Nanobody mutants against a ChrR-like cupin

The target is a ChrR-like cupin domain-containing protein from Pseudomonadota.

Target sequence: MSLHPITATPERMPWIPGSQALGELSLFQGKETVHFKVLSDRRSEGGGMAQIVRFSPPPGMLIKIVANARSEEHIYILSGGHCDKSGRQRLFPGDYLLHPKGLAHGAFLAIETTVFQVYSGEPDELLDFQMIAANG

Starting nanobody: EVQLVESGGGVVQPGGSLRLSCAASGFTGLGAVLYWYRQAAGIERELIASIDLNPIESYVDSVKGRFTISRDNSENTMYLQMNSLRAEDTGLYYCATFVKKNNKATRVWGQGTLVTVSS

Modelled complex:
Amino acid sequence: MSLHPITATPERMPWIPGSQALGELSLFQGKETVHFKVLSDRRSEGGGMAQIVRFSPPPGMLIKIVANARSEEHIYILSGGHCDKSGRQRLFPGDYLLHPKGLAHGAFLAIETTVFQVYSGEPDELLDFQMIAANG
Amino acid sequence: EVQLVESGGGVVQPGGSLRLSCAASGFTGLGAVLYWYRQAAGIERELIASIDLNPIESYVDSVKGRFTISRDNSENTMYLQMNSLRAEDTGLYYCATFVKKNNKATRVWGQGTLVTVSS
Repeated sequence: MSLHPITATPERMPWIPGSQALGELSLFQGKETVHFKVLSDRRSEGGGMAQIVRFSPPPGMLIKIVANARSEEHIYILSGGHCDKSGRQRLFPGDYLLHPKGLAHGAFLAIETTVFQVYSGEPDELLDFQMIAANG
Repeated sequence: EVQLVESGGGVVQPGGSLRLSCAASGFTGLGAVLYWYRQAAGIERELIASIDLNPIESYVDSVKGRFTISRDNSENTMYLQMNSLRAEDTGLYYCATFVKKNNKATRVWGQGTLVTVSS
């Protein structure tokens, strides 16, 4: 059985708008709030998937996401960073977080944030997605 | 307003097959992300399969390889093909989607269809 590496060059890949997967859920007043690049998807072969995701909160708004981890989810922050409900940044570029399988978790994003995400299997179950006012 | 109506449930022997349908009525039709959940007696509702507009399919381990989710946007219907059914698949099956309301994704549920797997 032979295997070979899978490579991707994100700088040469176009950003895919989140609405191609999520439709109007990821739009705010007609504008995209999420873009992504799929680096690999090996789920049909017993593996997981990896992607780069860019969140673009609308001016004056936070993106709020609640999800349940269906596999171990590894997140490395490339730029920006997650915030608390008040909009105060709590995670920064270079930070890493792990959601174990089965963990329900939330995130707030007040600034444009780009992350590298790896799922050890299936991606998250979405539980909530909304735009809320920063002063809330 | 969107309504989701499941159909296709019934009683089946172990090893049998059923095909569930989830039809959307109302102006907006199916949402972008569609889900099948199941609920056995005394247990919280469990997500078992999902499909988005790409389409990317996703399954919980216990049904992977036996169940197949699909969508037909022209008919505003999604399906769950269930093969090799087991007693533990018994439960009430719900479809769900998200609709956008006041800048918030609001989950909409169907009323459920009962699947009973018994010998």

All structures and binding outcomes here are computed predictions, not measurements.

We begin with Leu53 to Glu in the nanobody's CDR2, numbering each chain sequentially. Leu53 rests against target Ala21, and their backbones share a hydrogen bond. Once Glu is in the sequence, predicted affinity is far lower than for the starting design. The mutant has no reliable pose, but since Glu could make the same backbone bond, the likely trouble is a charge at a nonpolar contact. The starting design remains the template, the best design so far, on which each mutant is built.

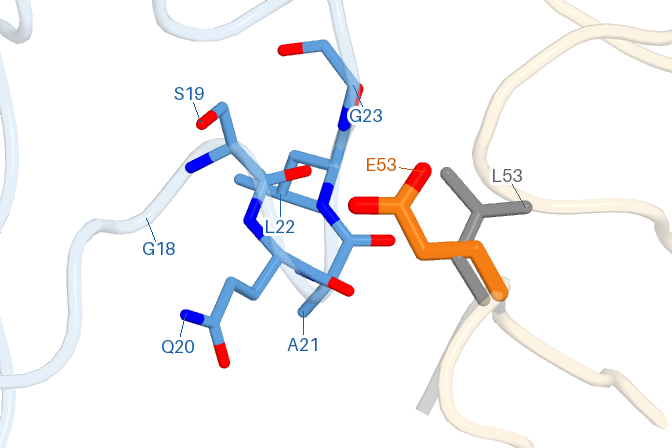
Leu53 to Glu, overlaid on the template's pose beside target Gly18 through Gly23, with the old side chain gray, the new one orange and target residues blue. Dashes in these pictures mark polar contacts in a single prediction; the discussion ignores those that don't recur across predictions.

Lys104 to Arg changes a CDR3 residue that lies against target Gln130. With Arg in place, the nanobody is expected to bind about as well as before. Arg keeps that contact, so either long, basic side chain seems to serve. The template keeps Lys.

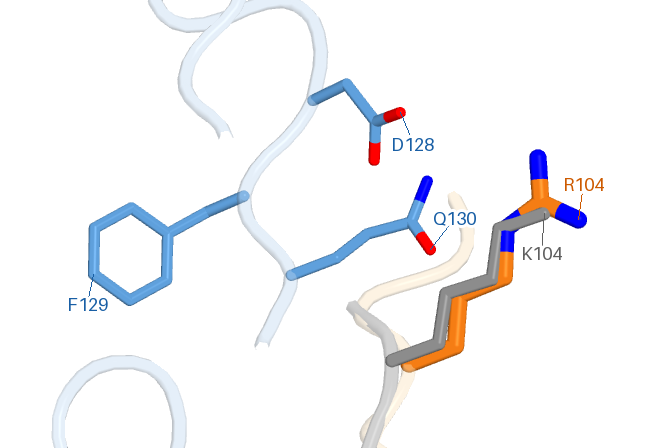
Lys104 to Arg, with target Asp128, Phe129 and Gln130.

In CDR1, Ala32 to Gln lengthens a side chain that contacts Leu22 on a target helix. The prediction is that this makes the nanobody a weaker binder than the template. Where Gln would sit is uncertain, but it may be too long or too polar beside the leucine. Ala stays.

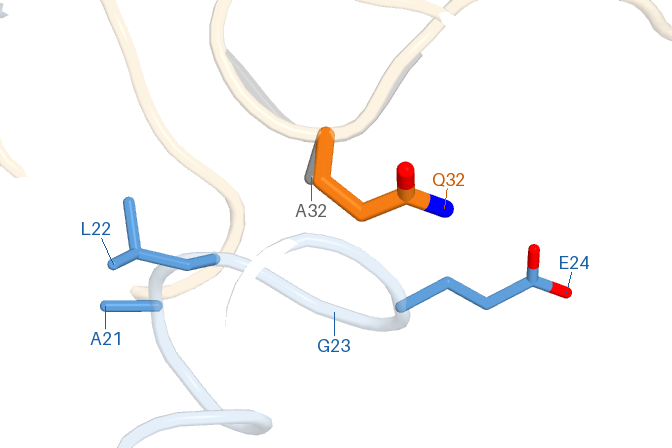
Ala32 to Gln, near target Ala21, Leu22, Gly23 and Glu24.

Ala32 to Trp replaces the same methyl group against target Leu22 with a large aromatic ring system. This mutant is modelled as engaging the target less tightly than the template does, and is set aside. It has no dependable pose. Since a largely hydrophobic residue fares like Gln, size looks a better explanation than polarity.

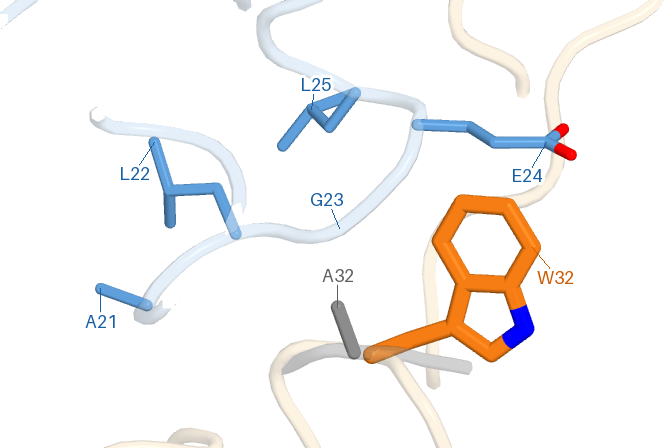
Ala32 to Trp, beside target Ala21 through Leu25.

Asn103 to Ile alters the CDR3 residue that leans on target Phe28. The predicted effect on affinity is detrimental, so Asn is retained. Ile might seem a natural partner for a phenyl ring, and without a trustworthy model of the complex, the contacts do not explain the loss.

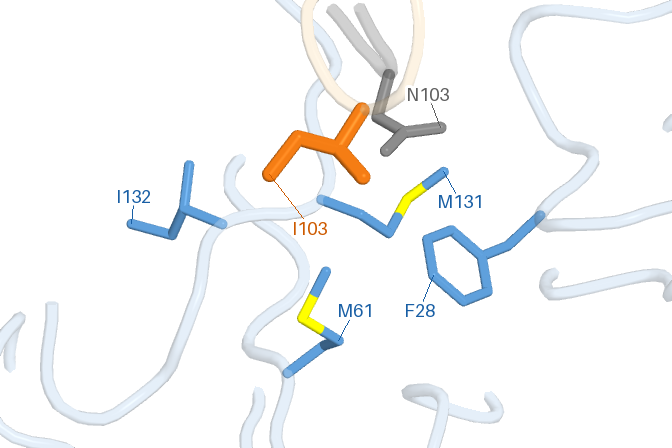
Asn103 to Ile, with target Phe28, Met61, Met131 and Ile132.

Also in CDR3 is Lys100 to Tyr. The lysine lies along target Glu24 and hydrogen bonds to the backbone of Glu24, Leu25 and Leu27. The mutation appears highly detrimental to predicted binding and is dropped. The mutant cannot be placed with confidence, but a flexible chain tipped with an ammonium group can satisfy several carbonyls at once, which a rigid phenol probably cannot.

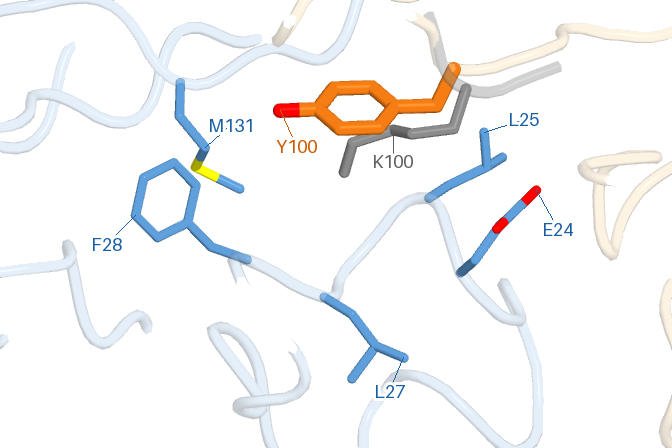
Lys100 to Tyr, overlaid on the template's pose near target Glu24, Leu25, Leu27 and Phe28.

Ala32 to His puts an imidazole where the nanobody's alanine meets target Leu22. With His in the sequence, computed affinity is lower, and the template is unchanged. The binding geometry is unresolved, though Gln, Trp and His together suggest that there is room here only for something small.

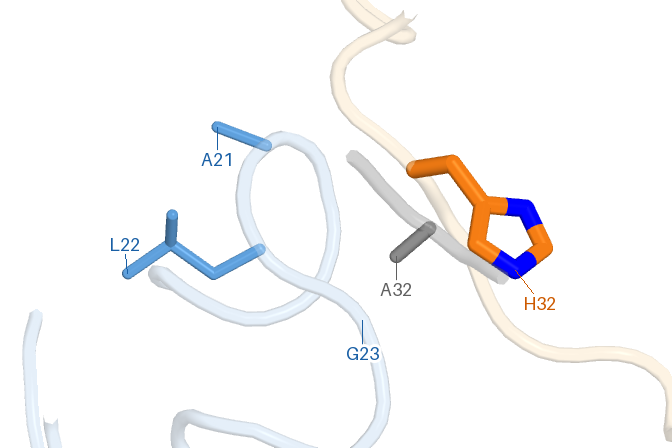
Ala32 to His, with target Ala21, Leu22 and Gly23.

Tyr59 to Ile removes a CDR2 ring that only grazes target Glu122. With Ile in place, the model suggests much the same binding. Ile makes equally slight contact with Glu122, so this side chain probably contributes little to the interface. Tyr is kept.

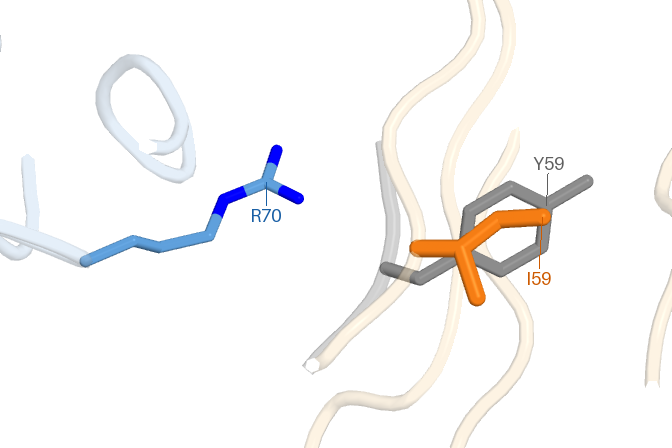
Tyr59 to Ile, shown with target Arg70.

Tyr35 to Trp enlarges a CDR1 residue that brushes target Leu126. The mutation is predicted to render the nanobody less potent at binding, and is not kept. No clear pose emerges. Light contact need not mean spare room, and the broader indole may crowd its surroundings.

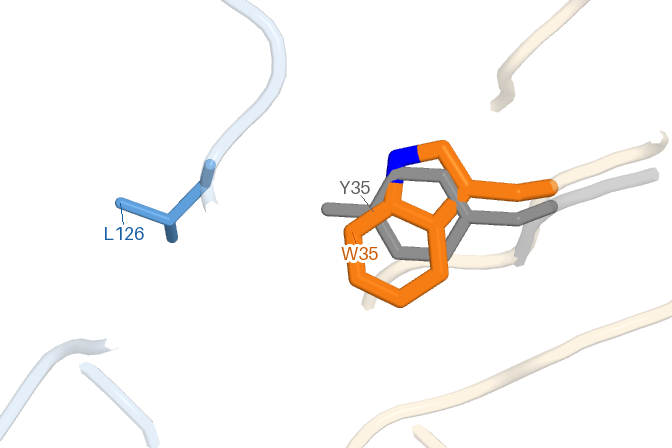
Tyr35 to Trp, beside target Leu126.

Arg107 to Asn shortens a CDR3 side chain that lies against Leu127 on a target strand. The nanobody bearing Asn is expected to hold the target far less tightly than the template, so Arg stays. The new contacts cannot be read reliably, but Asn gives up both reach and positive charge, and either could matter.

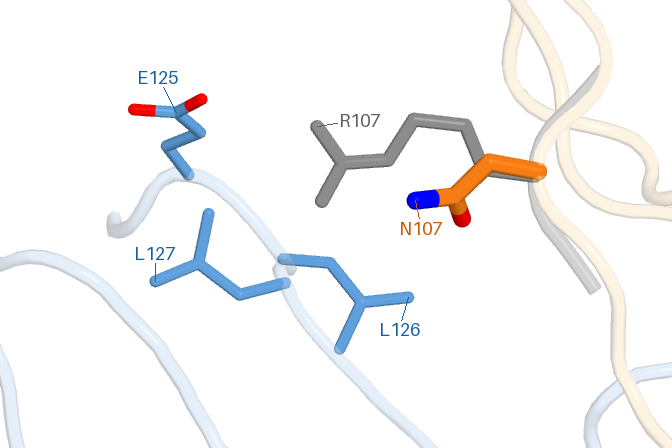
Arg107 to Asn, overlaid on the template's pose with target Glu125, Leu126 and Leu127.

Ser50 to Pro falls in CDR2, where the serine is just within reach of target Arg70. The computed effect on affinity is unfavorable, and Ser is retained. The mutant's placement is uncertain. With so little contact to lose, the cause may be internal, since proline removes a backbone NH and could distort the nanobody's strand.

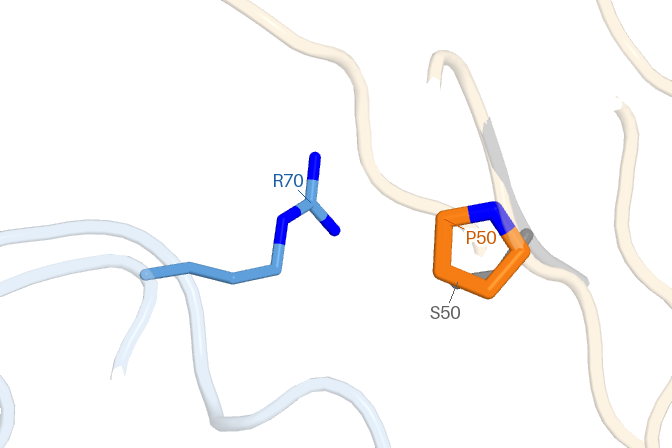
Ser50 to Pro, near target Arg70.

Ile56 to Met swaps a branched CDR2 side chain, in marginal contact with target Arg43, for an unbranched one. The mutation appears beneficial to predicted binding. Met56 settles against target Arg43 and Pro123, probably because its length and flexibility let it reach surface that Ile cannot. Elsewhere, nanobody Phe98 picks up a contact with target Asp128, while Lys104 loses its contact with target Gln130. This mutant becomes the template.

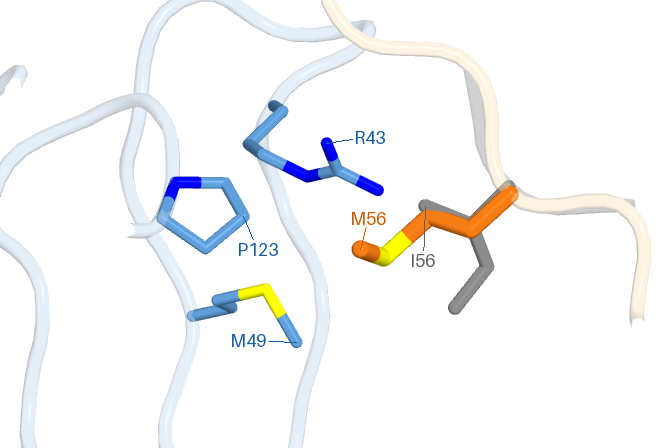
Ile56 to Met, with target Arg43, Met49 and Pro123.

Arg107 to Phe is made on the Met56 template, where the arginine hydrogen bonds to the backbone of target Leu126. Once Phe is in, expected affinity is far lower, and the mutation is discarded. There is no convincing pose to inspect, but a phenyl ring cannot donate that bond, and bulk alone seems no substitute for Arg.

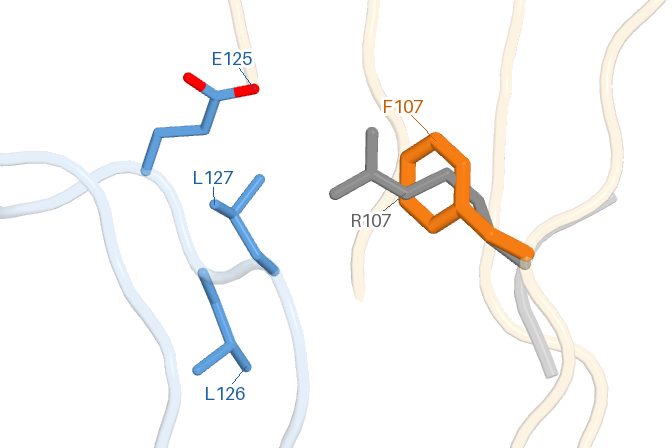
Arg107 to Phe, beside target Glu125, Leu126 and Leu127.

Ala105 to Val adds two methyl groups to a CDR3 residue that, in this template, only skims target Leu25, Asp128, Phe129 and Gln130. With Val in place, the nanobody is predicted to bind far better. Val105 nestles against target Leu25 and Phe129, and its backbone hydrogen bonds to Gln130. It plausibly fills a hydrophobic gap between the target's helix and strand. Nanobody Arg107 also gains a hydrogen bond to the backbone of target Leu127, while Phe98 gives up its contact with target Asp128. Val105 joins Met56 in the template.

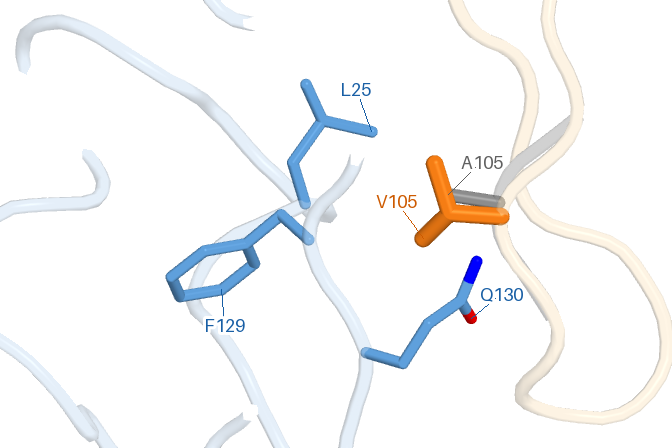
Ala105 to Val, with target Leu25, Phe129 and Gln130.

Arg107 to Ser puts a small hydroxyl side chain where the arginine now contacts target Leu127 and hydrogen bonds to the backbone of Leu126 and Leu127. The mutant is modelled as engaging the target far less tightly than the template, which keeps Arg. Its pose is undetermined. Taken with Asn and Phe, the result suggests that this position needs length together with a charged, hydrogen-donating tip.

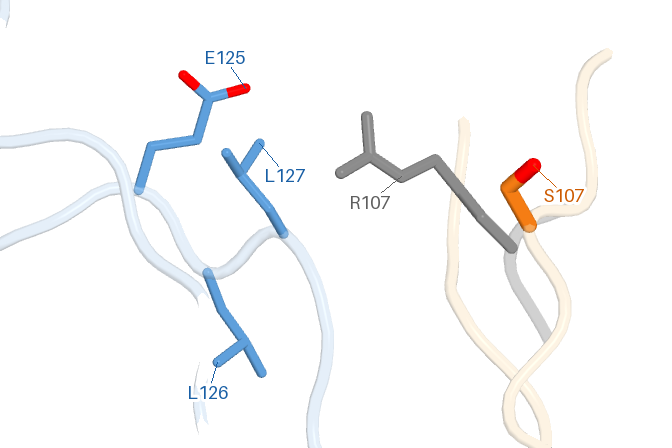
Arg107 to Ser, overlaid on the template's pose with target Glu125, Leu126 and Leu127.

Asp52 to Met replaces a CDR2 carboxylate that sits against target Ala21. The predicted effect on affinity is beneficial. Met52 keeps that contact and extends to target Leu22, and a nonpolar side chain probably suits this face of the helix better than a charged one. Nanobody Asn54 now meets target Ala21, Tyr35 meets target Glu125, and Lys100 recovers a hydrogen bond to the backbone of target Leu25. The mutation is carried forward.

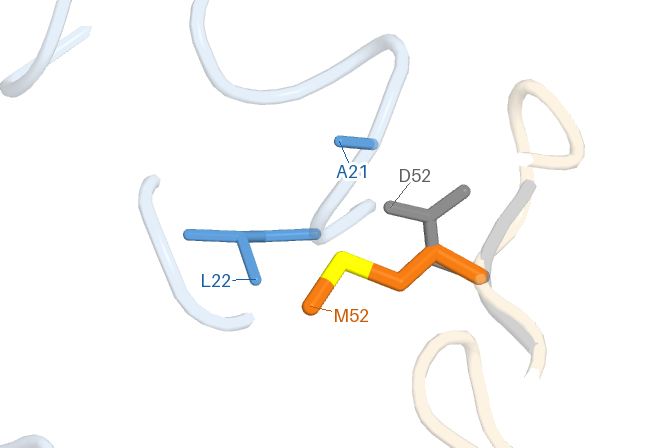
Asp52 to Met, beside target Ala21 and Leu22.

The best design overall combines Asp52 to Met, Ile56 to Met and Ala105 to Val. It is predicted to bind far better than the starting nanobody, with a confidently modelled interface.

Final nanobody: EVQLVESGGGVVQPGGSLRLSCAASGFTGLGAVLYWYRQAAGIERELIASIMLNPMESYVDSVKGRFTISRDNSENTMYLQMNSLRAEDTGLYYCATFVKKNNKVTRVWGQGTLVTVSS

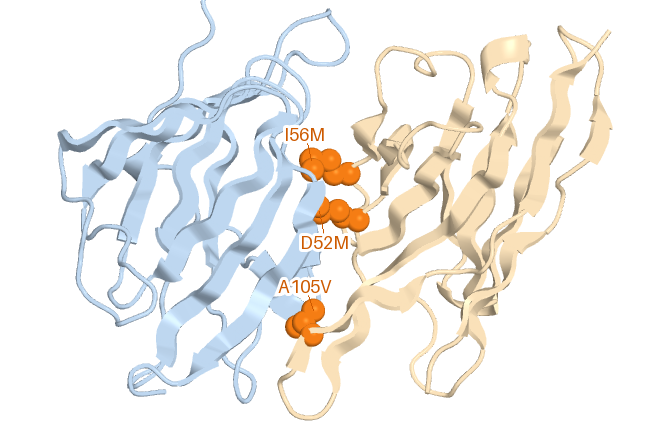
The whole final complex, with the target pale blue, the nanobody pale orange and the side chains that differ from the start as orange spheres.

Against this target, the predictions favor nonpolar side chains sized to the space available. On the target helix at Ala21 and Leu22, that means Met52 and Leu53 from the nanobody, with a small Ala at position 32. Nanobody Val105 spans target Leu25 and Phe129, and the flexible Met56 reaches target Arg43.

They also favor two long, basic nanobody residues: Lys100, bonding to the target backbone at Glu24, Leu25 and Leu27, and Arg107, lying along the target strand at Leu127. Asn is preferred to Ile at position 103, beside target Phe28. In the final model, nanobody Phe98 covers target Leu25, Leu126 and Leu127, Tyr37 and Leu47 meet target Glu125, and Ser58 and Lys64 engage target Glu122, although none of these positions is tested by mutation.

Arg at nanobody position 104 and Ile at 59 make little predicted difference. The predictions argue against larger residues at 32, Trp at 35 and Pro at 50, and most strongly against putting an acid at 53 or giving up the basic side chains at 100 and 107.